Mutating an antibody Fv against an Achromobacter DUF4440 protein

The target is a DUF4440 domain-containing protein from Achromobacter.

Target sequence (its residues carry no prefix): MPDLSSHCQRLALDAHTRIEQWIGTPDAPDSQLADLLENFAPGFSMIAADGQRLSATALPALFASLRGARPGLKIDIDELAVLHADTASVLLSYRERHAWSAGATQRRATVLFTVQAGSQPKWAHLQETWA

Starting Fv (heavy chain H: and light chain L:, each numbered sequentially): VH: EVQLVESGGGLVQPGGSLRLSCAASGFTFSDDEIHWVRQAPGKGLEWVASILDAYGFKYYADSVKGRFTISADTSKNTAYLQMNSLRAEDTAVYYCAREYDIKGLDYWGQGTLVTVSS VL: DIQMTQSPSSLSASVGDRVTITCRASQSINYLLAWYQQKPGKAPKLLIYSGSKLASGVPSRFSGSRSGTDFTLTISSLQPEDFATYYCQQNISVYLTFGQGTKVEIK

All structures and binding effects described here are predicted by computation, and none has been measured in a laboratory.

1. Mutating L: asparagine 30 to tyrosine, in CDR-L1, is predicted to be beneficial. The asparagine only grazes the target, whereas the tyrosine rests against the helix residues Leu13 and Thr17 and hydrogen-bonds to the backbone of Ile75, on a strand. That longer reach appears to outweigh the loss of contacts from H:Tyr59 to His7 and from H:Tyr55 to Asp3. This design becomes the template for further mutation.

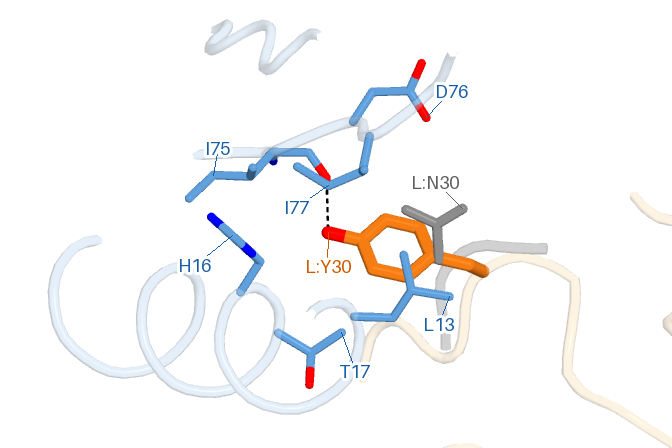
L: asparagine 30 (gray) to tyrosine (orange), with target residues including Leu13, Thr17 and Ile75 in blue. Throughout, dashed lines are the polar contacts of just the one model drawn; the description keeps to bonds found in a majority of the models.

2. With L: isoleucine 92 to valine, in CDR-L3, predicted affinity decreases sharply. Isoleucine touches both Leu13 and Asp14, but valine, one carbon smaller, reaches only Leu13. L:Tyr30 also loses Thr17 and its bond to Ile75, which suggests that the snug fit at position 92 helps seat the neighboring loop. The template keeps isoleucine.

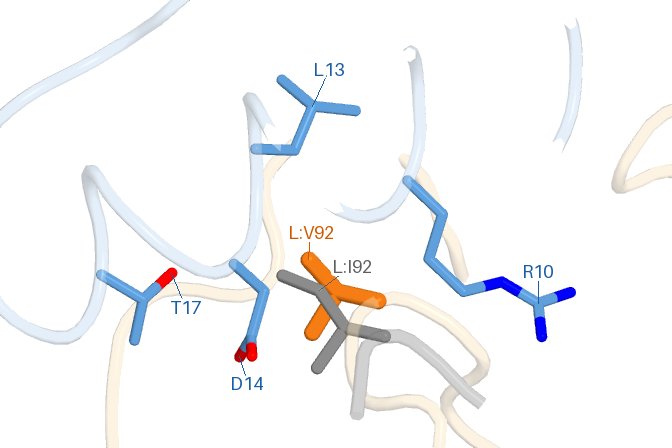
L: isoleucine 92 to valine, beside the target's Arg10, Leu13, Asp14 and Thr17.

3. Changing L: leucine 96 to phenylalanine, also in CDR-L3, is predicted to be roughly neutral. Leucine makes no lasting contact with the target, while the ring reaches Arg10, and H:Leu52 and H:Tyr59 pick up His7. The added contacts bring no clear advantage, and the mutation is not carried forward.

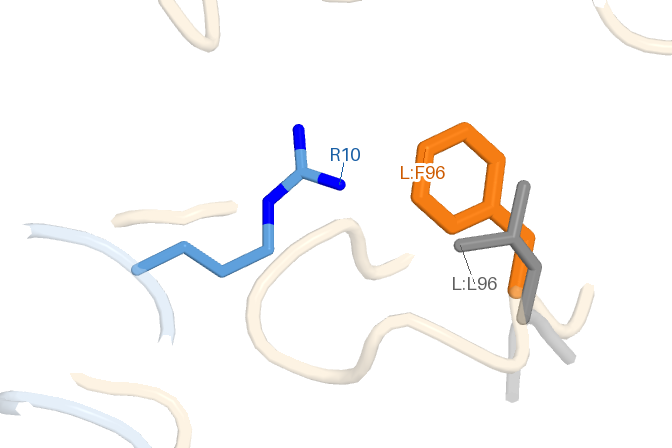
L: leucine 96 to phenylalanine, with the target's Arg10.

4. L: isoleucine 92 to tryptophan is predicted to destabilize the complex severely. The Fv cannot be placed reliably on the target, so there are no new contacts to read. The indole may simply be too large for the space isoleucine fills against Leu13 and Asp14. The template stands.

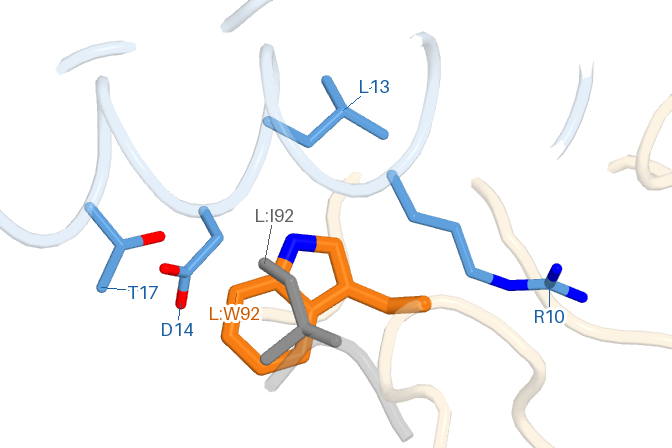
L: isoleucine 92 to tryptophan, shown with target residues Arg10, Leu13, Asp14 and Thr17.

5. Back in CDR-L1, L: tyrosine 30 to phenylalanine is predicted to be strongly deleterious. The ring keeps Leu13 and Thr17 and spreads onto His16 and the strand from Ile75 to Ile77, but without a hydroxyl it cannot bond to the Ile75 backbone. Hydrogen bonds from L:Ser28 to Glu20 and from H:Tyr55 to Pro2 also disappear. Broader packing seems a poor substitute for a directional polar anchor, and tyrosine stays.

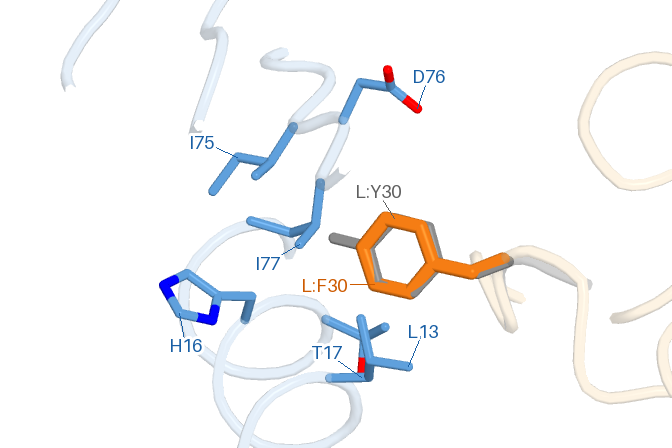
L: tyrosine 30 to phenylalanine, among the target's Leu13, His16, Thr17 and Ile75 to Ile77.

6. Predicted affinity decreases on mutating L: isoleucine 92 to lysine. The lysine hydrogen-bonds to Thr17 but gives up the packing against Leu13 and Asp14, and it forms no salt bridge with that aspartate. Farther away, H:Tyr55 loses its bond to Pro2. A flexible, charged side chain probably covers this patch of helix less well than a branched hydrophobic one, and the design is set aside.

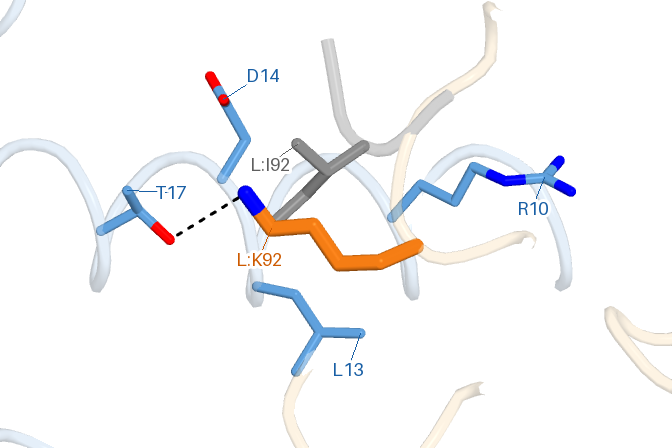
L: isoleucine 92 to lysine, near Leu13, Asp14 and Thr17 of the target.

7. In CDR-H3, H: aspartate 101 to tyrosine is predicted to be highly deleterious. The aspartate hydrogen-bonds to Ser6, while the tyrosine design yields no trustworthy bound arrangement. Crowding by the ring is a plausible cause, though there are no contacts to confirm it. The template is unchanged.

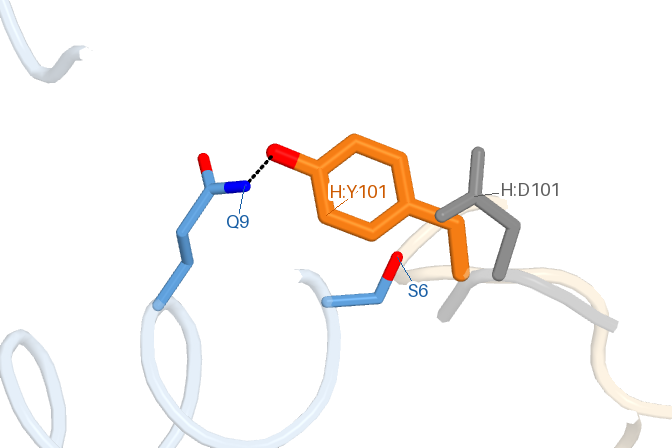
H: aspartate 101 to tyrosine, with the target's Ser6 and Gln9.

8. The CDR-H2 mutation H: tyrosine 55 to lysine brings a large decrease in predicted affinity. Tyrosine lies against Pro2, Leu4, Thr87 and Val115 and bonds to the Pro2 backbone, whereas lysine retains only Thr87. This largely nonpolar patch at the target's N-terminus likely suits a broad ring better than a thin, charged chain. New heavy-chain contacts with Pro2 and His7 do not compensate, so tyrosine is retained.

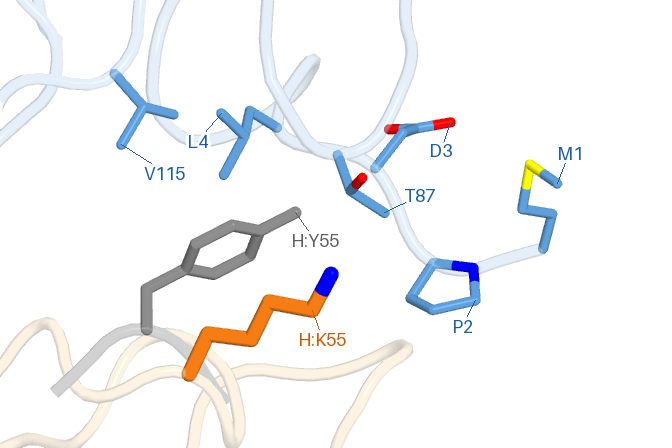
H: tyrosine 55 to lysine, with target residues including Pro2, Leu4, Thr87 and Val115.

9. Mutating L: valine 94 to phenylalanine, in CDR-L3, is predicted to destabilize the complex. Valine only brushes His7, Leu11 and Gln120, while phenylalanine presses against His7, Arg10 and Leu11. The contacts alone do not explain the result, although placing a purely nonpolar ring beside polar groups may carry a cost. The design is not adopted.

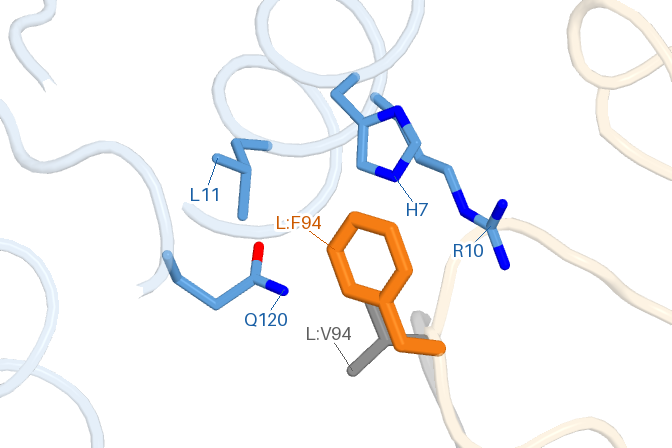
L: valine 94 to phenylalanine, beside the target's His7, Arg10, Leu11 and Gln120.

10. For L: tyrosine 30 to aspartate, predicted affinity decreases steeply. The short carboxylate hardly reaches Leu13 and Thr17 and makes no bond to Ile75. As with phenylalanine here, the bonds from L:Ser28 to Glu20 and from H:Tyr55 to Pro2 are lost. Taken together, the variants suggest that this site needs both the length of the ring and the hydroxyl at its tip, and the template keeps both.

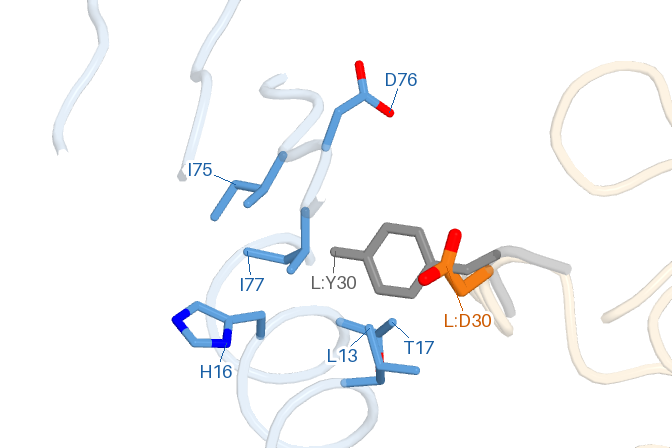
L: tyrosine 30 to aspartate, with target residues including Leu13, Thr17 and Ile75.

11. H: aspartate 101 to serine is predicted to be about neutral. Serine preserves the hydrogen bond to Ser6 and adds one to Asp3. Elsewhere, gains such as H:Asp31 bonding to Met1 come with losses such as the H:Tyr55 bond to Pro2. Small size and polarity appear to matter more than charge at this position. Aspartate remains in the template.

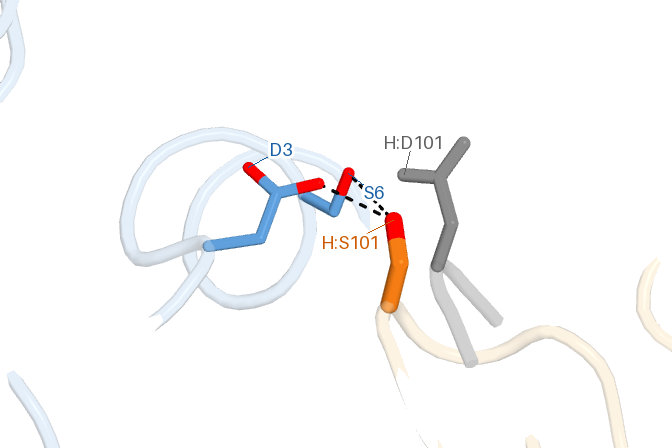
H: aspartate 101 to serine, next to the target's Asp3 and Ser6.

12. Predicted affinity increases with L: valine 94 to tyrosine. Where valine skims the surface, tyrosine settles against Arg10, Leu11 and Gln120 and hydrogen-bonds to His7. H:Glu33 and H:Ile102 also gain contact with His7, although H:Phe57 leaves it and H:Glu33 loses its salt bridge to Arg10. Since phenylalanine is predicted to be deleterious here, the hydroxyl is probably what makes a ring worthwhile in these polar surroundings. This design, with tyrosines at L:30 and L:94, becomes the template.

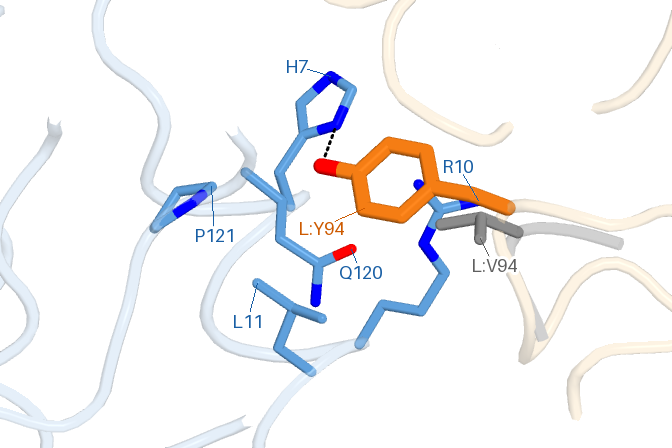
L: valine 94 to tyrosine, among the target's His7, Arg10, Leu11, Gln120 and Pro121.

13. Repeated on the new template, L: isoleucine 92 to valine is again predicted to be strongly deleterious. Valine holds Leu13 and loses Asp14, as before. Salt bridges from H:Glu33 and H:Glu99 to Arg10 return, while some heavy-chain packing with Met1, Pro2 and His7 is lost. The same result in both backgrounds points to the importance of isoleucine's extra carbon, and valine is again passed over.

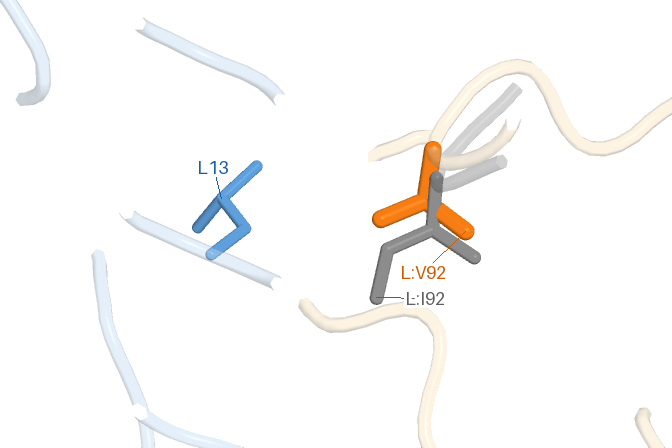
L: isoleucine 92 to valine beside the target's Leu13, with the old binder superimposed on the new pose.

14. In CDR-H3, H: isoleucine 102 to arginine is predicted to destabilize the complex greatly. Isoleucine lies across Ser6, His7 and Arg10, but arginine touches only Arg10. The Fv shifts on the target, and H:Phe57 loses Leu4 while L:Tyr94 loses Gln120. Added length and repulsion from Arg10 are both plausible causes. The template stays as it is.

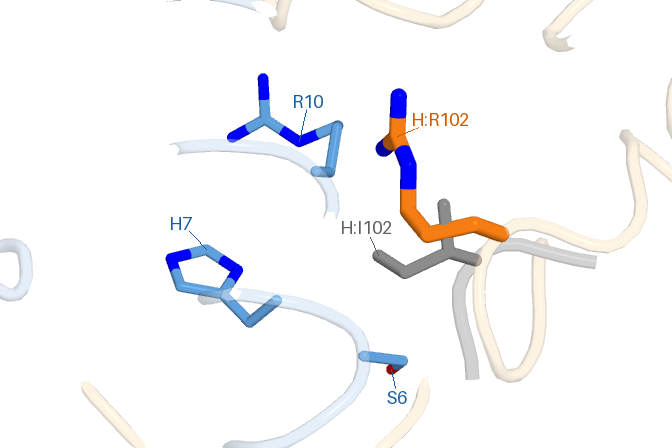
H: isoleucine 102 to arginine, with Ser6, His7 and Arg10 of the target.

15. Changing H: isoleucine 102 to phenylalanine is predicted to be deleterious. The ring meets Ser6, His7 and Arg10 just as isoleucine does, so the contacts offer no explanation. A compact, branched side chain may fit the helix surface better, and isoleucine is kept.

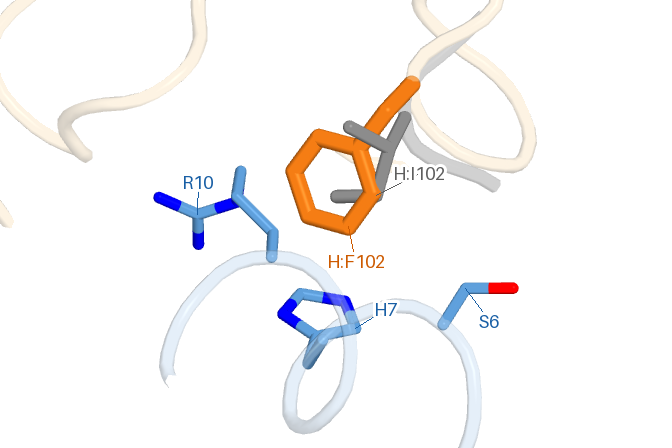
H: isoleucine 102 to phenylalanine, alongside the target's Ser6, His7 and Arg10.

The best design overall is design 12, which combines L: asparagine 30 to tyrosine with L: valine 94 to tyrosine. Its predicted affinity is higher than that of the starting Fv, and its interface is modelled with confidence.

Final sequence: VH: EVQLVESGGGLVQPGGSLRLSCAASGFTFSDDEIHWVRQAPGKGLEWVASILDAYGFKYYADSVKGRFTISADTSKNTAYLQMNSLRAEDTAVYYCAREYDIKGLDYWGQGTLVTVSS VL: DIQMTQSPSSLSASVGDRVTITCRASQSIYYLLAWYQQKPGKAPKLLIYSGSKLASGVPSRFSGSRSGTDFTLTISSLQPEDFATYYCQQNISYYLTFGQGTKVEIK

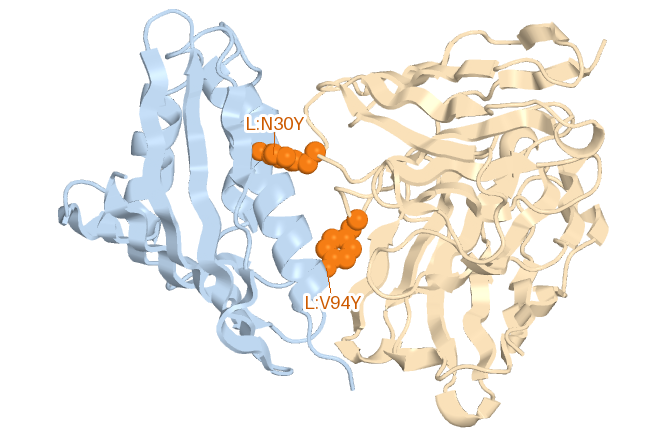
The whole final complex, with the target in pale blue, the binder in pale orange and the mutated side chains L:Tyr30 and L:Tyr94 as orange spheres.

Against this target, the predictions favor tyrosines that pack and hydrogen-bond at once. L:Tyr30 spans from Leu13 to the Ile75 backbone, L:Tyr94 bonds to His7 while covering Arg10 and Leu11, and H:Tyr55 holds the patch around Pro2 and Leu4. Along the helix, they favor isoleucine at L:92, against Leu13 and Asp14, and at H:102, against Ser6, His7 and Arg10. At H:101, a small polar partner for Ser6, either aspartate or serine, is preferred.

They disfavor phenylalanine in place of tyrosine at L:30 or L:94, trimming or enlarging L:92, and aromatic bulk at H:101 or H:102. The charged replacements tried at L:30, L:92, H:55 and H:102 are also best avoided. Extra contacts alone do not reliably raise predicted affinity: the gains come where a ring fits the surface and its hydroxyl finds a partner.